# Minibinder variants against sporulation protein YabP

A phenylalanine on a β-strand marked the site studied on sporulation protein YabP, from Bacillota, and shared that surface with leucines, valines and several acidic residues. All structures and binding effects described here were computed, and none is an experimental result.

Target sequence: MEEKHINMNHRLVINDRERVSITGVSDVISFDTDIVMVETEMGTLTIKGAELHVNRLNLEKEELELDGQIESLEYNDGARYGSKGSFMSKLFG

Starting minibinder, 66 residues: SWMLPLFYDLLEQVRRFAEKNRGNPEIYQMGVDLGDEVETELDSGRVDDPALFEKLRRYFEIAKAN

Folding the sequences together gives this model.
């Protein structure tokens, strides 16, 4: 029995398409009311929707919680979206 | 900005984490200094500086590696 376990502790929980809890968040690339993009060891996770608000970001525990109207969630394995500096630029630009 | 409450929470996280690391003077002092910097930016009405957020992420990366 092969245990393909990557003890990465990445989990994604979606309740009612409106509340999302994410663990294993190694970086936050971008977030605003339409798009939340985070880096995980399973790839870059992009969450699209409306009225998205990040309620909690725990950098120590690598946890993120958001609310809003969720439209889609997708992972992208091989590409990093932008540089880390672009997150802050988009937020305060 | 709706981001303001998030950054106040981040300030509290940095300070709490620094206290957890009092046994490592370098990690402790880095956290104290960073917390003071974040507070100064918040008080001045500059919600965030890209360099400041990068320092926050890097501090936790370094501290967790220890």
């Amino acid at each position: 029995m092969e245990e393909k376990h990557i003890n990465m502790n990445h989990r994604l929980v979606i309740n009612d398409r409106e509340r999302v809890s994410i663990t294993g968040v190694s970086d936050v690339i971008s977030f605003d009311t339409d798009i939340v993009m985070v880096e995980t060891e399973m790839g870059t996770l992009t969450i699209k929707g409306a009225e998205l608000h990040v309620n909690r970001l725990n950098l120590e525990k690598e946890e993120l919680e958001l609310d809003g109207q969720i439209e889609s969630l997708e992972y992208n394995d091989g590409a990093r979206y932008g540089s880390k500096g672009s997150f802050m630029s988009k937020l305060f630009g | 900005s709706w981001m303001l409450p998030l950054f106040y929470d981040l300030l509290e996280q940095v300070r709490r984490f620094a206290e957890k690391n009092r046994g490592n003077p370098e990690i402790y002092q880095m956290g104290v200094d960073l917390g003071d910097e974040v507070e100064t930016e918040l008080d001045s009405g500059r919600v965030d500086d890209p360099a400041l957020f990068e320092k926050l992420r890097r501090y936790f990366e370094i501290a967790k590696a220890n």

At the start, binder M3 and L6 in helix 1 rested on that phenylalanine, target F31. The rest of helix 1 reached target L57, L59 and E60, while helix 3 formed salt bridges with target D27 and E62. Each mutant was made from, and compared with, the best design so far, called the working design.

## 1. V47Y

V47Y was predicted to bind about as well as the starting design and was not kept. Neither valine nor tyrosine made lasting contact with the target from this binder loop, so the added ring apparently had little to offer.

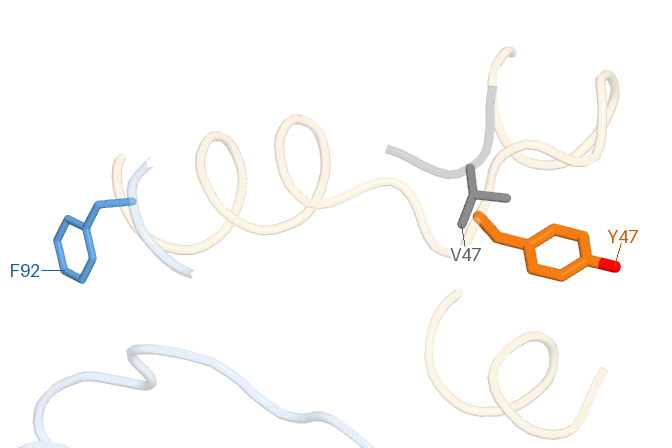
V47Y with target F92, showing the old side chain in gray, the new one in orange and the target in blue. The close-ups each come from a single predicted structure, whose polar contacts are dashed; the text follows the consensus of the predictions, so the two can differ.

## 2. D9V

With D9V, the binder was predicted to bind worse, and the change was dropped. The helix 1 aspartate had only grazed target L57, and the mutant could not be placed reliably. So faint a contact explains little, but β-branched valine may have destabilized the helix.

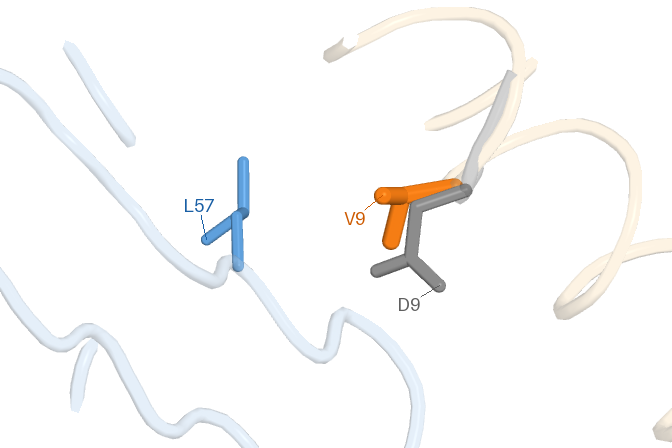
D9V laid onto the earlier design's pose, with target L57.

## 3. R57K

R57K was predicted to bind better and entered the working design. In helix 3, arginine had leaned against target D27 and formed a salt bridge with it. Lysine gave up the packing but kept the salt bridge and added a hydrogen bond to the backbone of target V28. Its compact charged tip probably fitted between the two partners more easily.

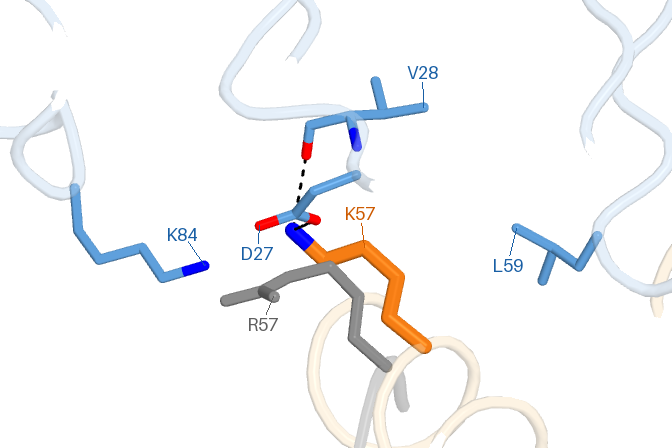
R57K with target D27, V28, L59 and K84.

## 4. F60E

The F60E mutant was predicted to bind far worse and was discarded. The helix 3 phenylalanine had covered target L59 and E60, whereas glutamate left the binding arrangement uncertain. The change likely removed nonpolar packing while bringing like charges together.

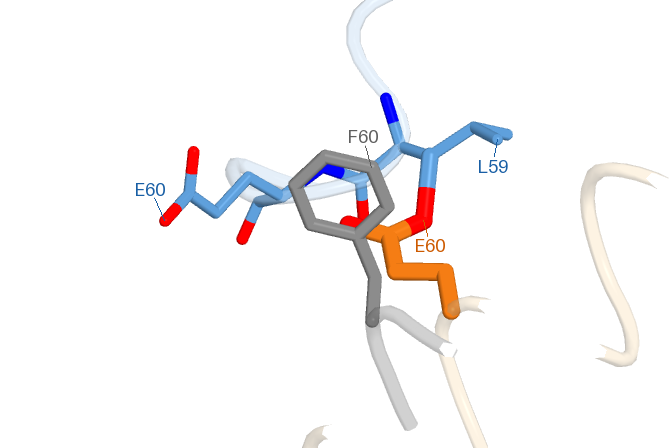
F60E with target L59 and E60.

## 5. F17A

F17A left predicted binding about the same, and the working design stood. The helix 1 ring had lain against target E60, while alanine made no consistent contact. Elsewhere, binder L6 gained packing against target L57, and binder P50 against target F92. Either these gains offset the loss or the ring had contributed little overall.

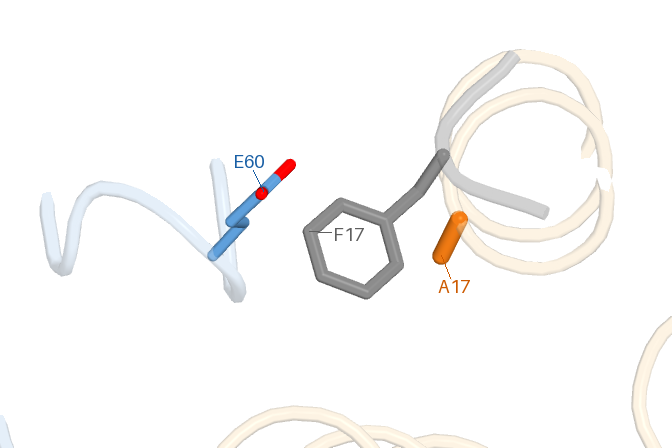
F17A with target E60.

## 6. F17L

The F17L mutant was predicted to bind far better and became the working design. Like alanine, leucine lost the contact with target E60 and found no steady replacement, so the contacts did not explain the gain. Leucine may have supported the binder's own fold better than either a bulky ring or a small methyl group.

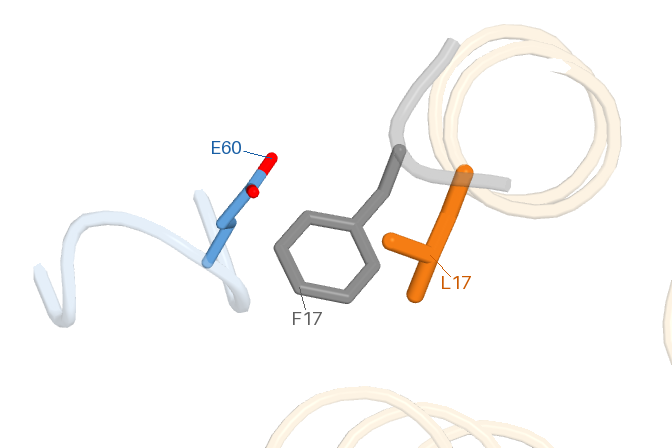
F17L with target E60.

## 7. D49Y

With D49Y, the binder was predicted to bind better, so the change joined R57K and F17L in the working design. Neither residue engaged the target consistently from this helix 3 position. Any benefit was presumably indirect, perhaps from removing a negative charge on a binder facing an acidic site.

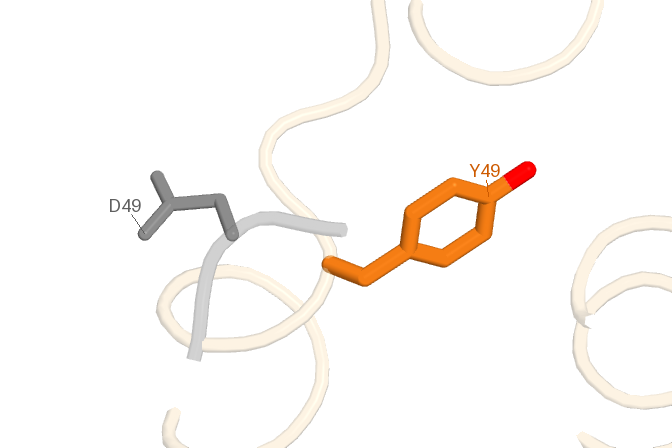
D49Y, with no target residue close enough to be drawn.

## 8. Q13F

Q13F was predicted to bind far worse and was set aside. From helix 1, glutamine had hydrogen-bonded to the backbone of target L57 and L59 and nestled against target N58. The mutant gave no dependable bound structure, plausibly because a phenyl ring cannot make those hydrogen bonds.

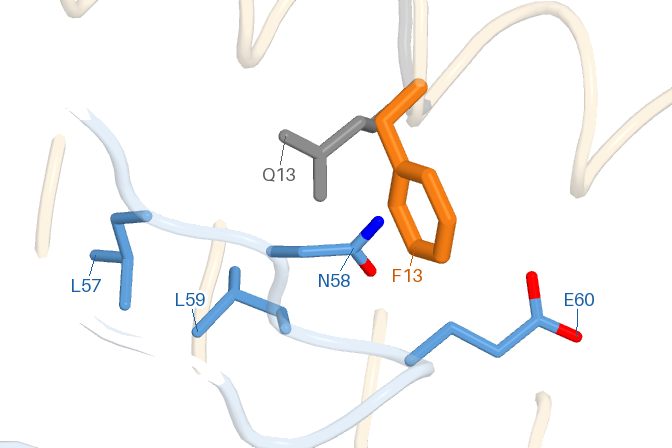
Q13F laid onto the earlier design's pose, with target L57, N58, L59 and E60.

## 9. Q13H

The Q13H mutant was predicted to bind far worse, so glutamine stayed. Its position on the target was also unresolved. Histidine can form hydrogen bonds, but its rigid ring probably could not match the way the glutamine amide met the backbone of target L57 and L59. Polarity alone appeared insufficient.

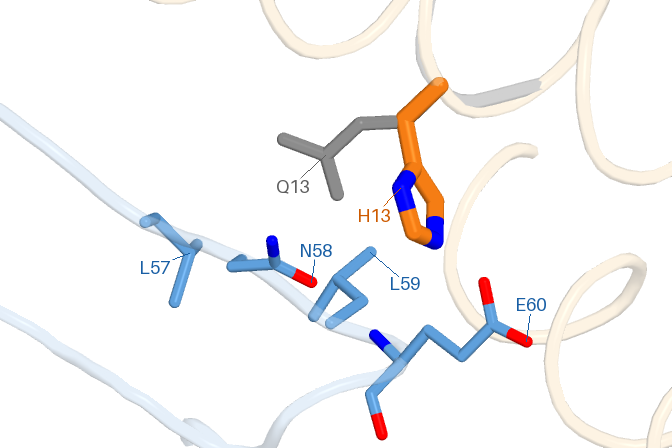
Q13H laid onto the earlier design's pose, with target L57, N58, L59 and E60.

## 10. L6K

With L6K, the binder was predicted to bind far worse, and leucine was retained. This helix 1 residue had sat against target F31, V54 and R56, and no trustworthy placement emerged with lysine. A positive charge was likely unwelcome between two nonpolar side chains and an arginine.

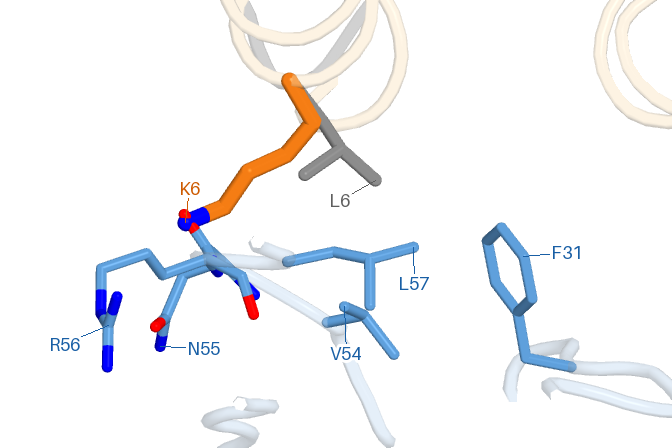
L6K laid onto the earlier design's pose, with target F31, V54, N55, R56 and L57.

## 11. N66W

N66W was predicted to bind worse and was not carried forward. The binder's last residue, in a loop, had no stable target contact in either form. Binder F7 gained packing against target F31, so the contacts offered no clear reason for the decline.

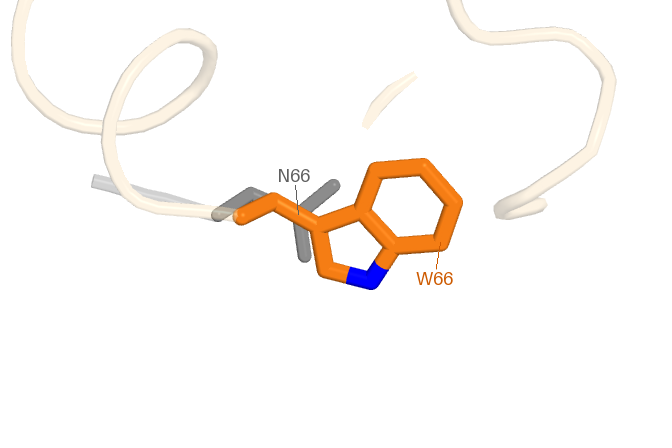
N66W, with no target residue near enough to be drawn.

## 12. F7W

The F7W mutant was predicted to bind far worse, leaving the working design unchanged. Phenylalanine in helix 1 had just brushed target F31, and tryptophan held no persistent contact. Binder W2 also lost its packing against target V54, as did binder Q13 against target N58. The larger ring may have shifted how the helix sat.

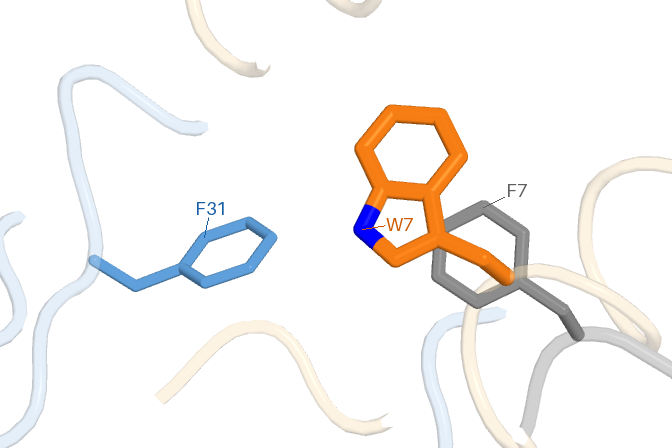
F7W with target F31.

## 13. F60E

F60E, now made in a design carrying F17L and D49Y, was again predicted to bind far worse and was dropped. The ring had still rested on target L59 and E60, and the glutamate mutant again lacked a well-defined placement. The intervening changes apparently had not made that packing dispensable.

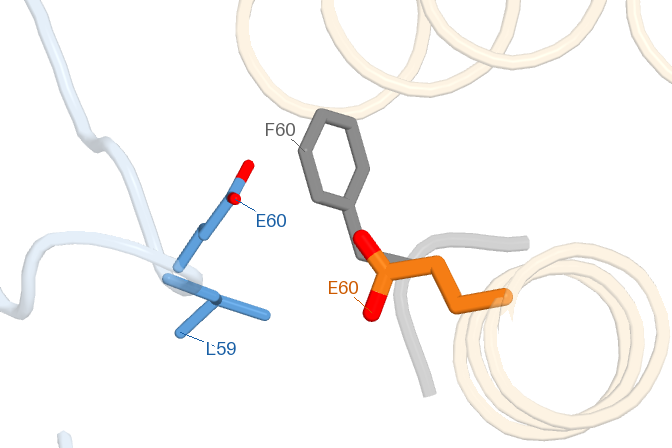
F60E with target L59 and E60.

## 14. W2F

W2F was predicted to bind far worse and was rejected. In the binder's N-terminal loop, tryptophan had spanned target F31, H53 and V54, but phenylalanine reached only H53. The smaller ring seemed unable to cover the whole patch.

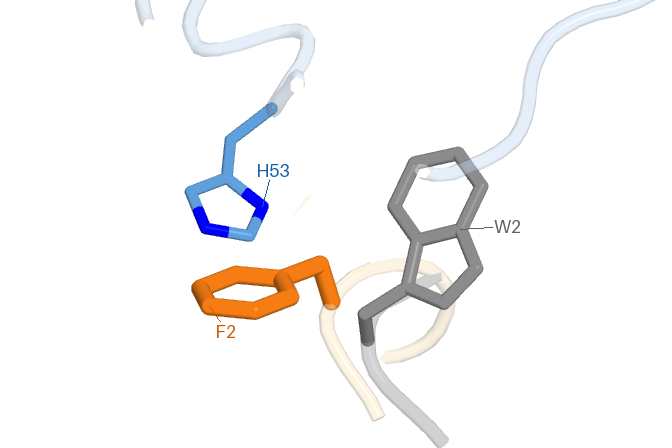
W2F with target H53, the old binder laid onto the new pose.

## 15. K64D

With K64D, the binder was predicted to bind far worse, so lysine remained. This helix 3 residue had formed a salt bridge with target E62, whereas aspartate found no lasting partner. Reversing the charge removed an attraction and probably introduced repulsion.

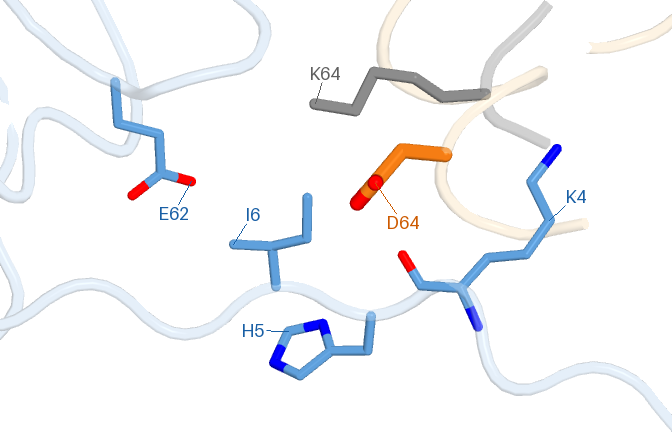
K64D with target K4, H5, I6 and E62.

## 16. W2Y

The W2Y mutant was predicted to bind far worse and was not adopted. Tyrosine preserved packing against target H53 and V54 but lost target F31. Both smaller aromatics had thus missed F31, suggesting that the breadth of tryptophan's double ring mattered.

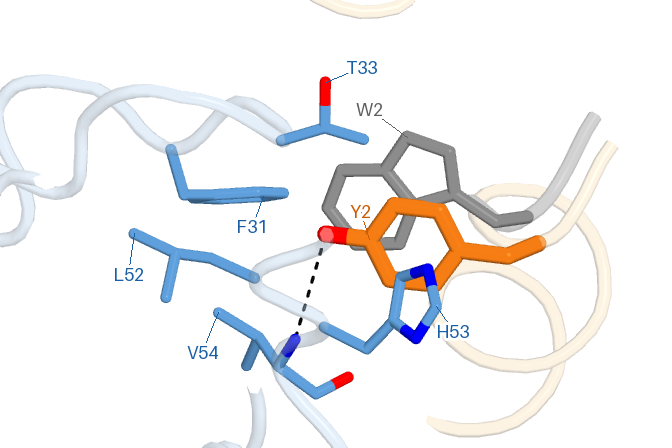
W2Y with target F31, T33, L52, H53 and V54, the old binder laid onto the new pose.

## The final design

The best design overall came from mutant 7 and carried F17L/D49Y/R57K. It was predicted to bind far better than the start, with a confidently modelled interface.

Final sequence: SWMLPLFYDLLEQVRRLAEKNRGNPEIYQMGVDLGDEVETELDSGRVDYPALFEKLKRYFEIAKAN

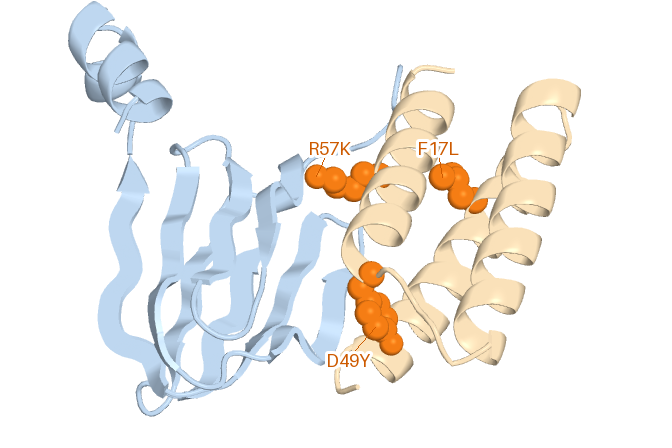
The final complex, with the target in pale blue, the binder in pale orange and the F17L/D49Y/R57K side chains as orange spheres.

## What the predictions favored

The predictions favored broad nonpolar cover around target F31 and V54, supplied by tryptophan at binder position 2 and leucine at 6, plus phenylalanine at 60 over target L59 and E60. Binder M3 also lay on target F31, binder L10 on target L57 and L59, and binder F53 on target V28, F31 and L57, though these three were never varied.

Among polar contacts, they favored glutamine at binder position 13 for the backbone of target L57 and L59, lysine at 57 for target D27 and the V28 backbone, and lysine at 64 for target E62. Binder K20, untested, paired with target E60. Leucine at binder position 17 and tyrosine at 49 improved predicted binding without steady target contact.

On the binder, the predictions argued against smaller rings at position 2, lysine at 6, glutamate at 60, rings at 13 and a negative charge at 64. They also disfavored tryptophan at 7 or 66 and valine at 9, although those positions had little or no contact with the target.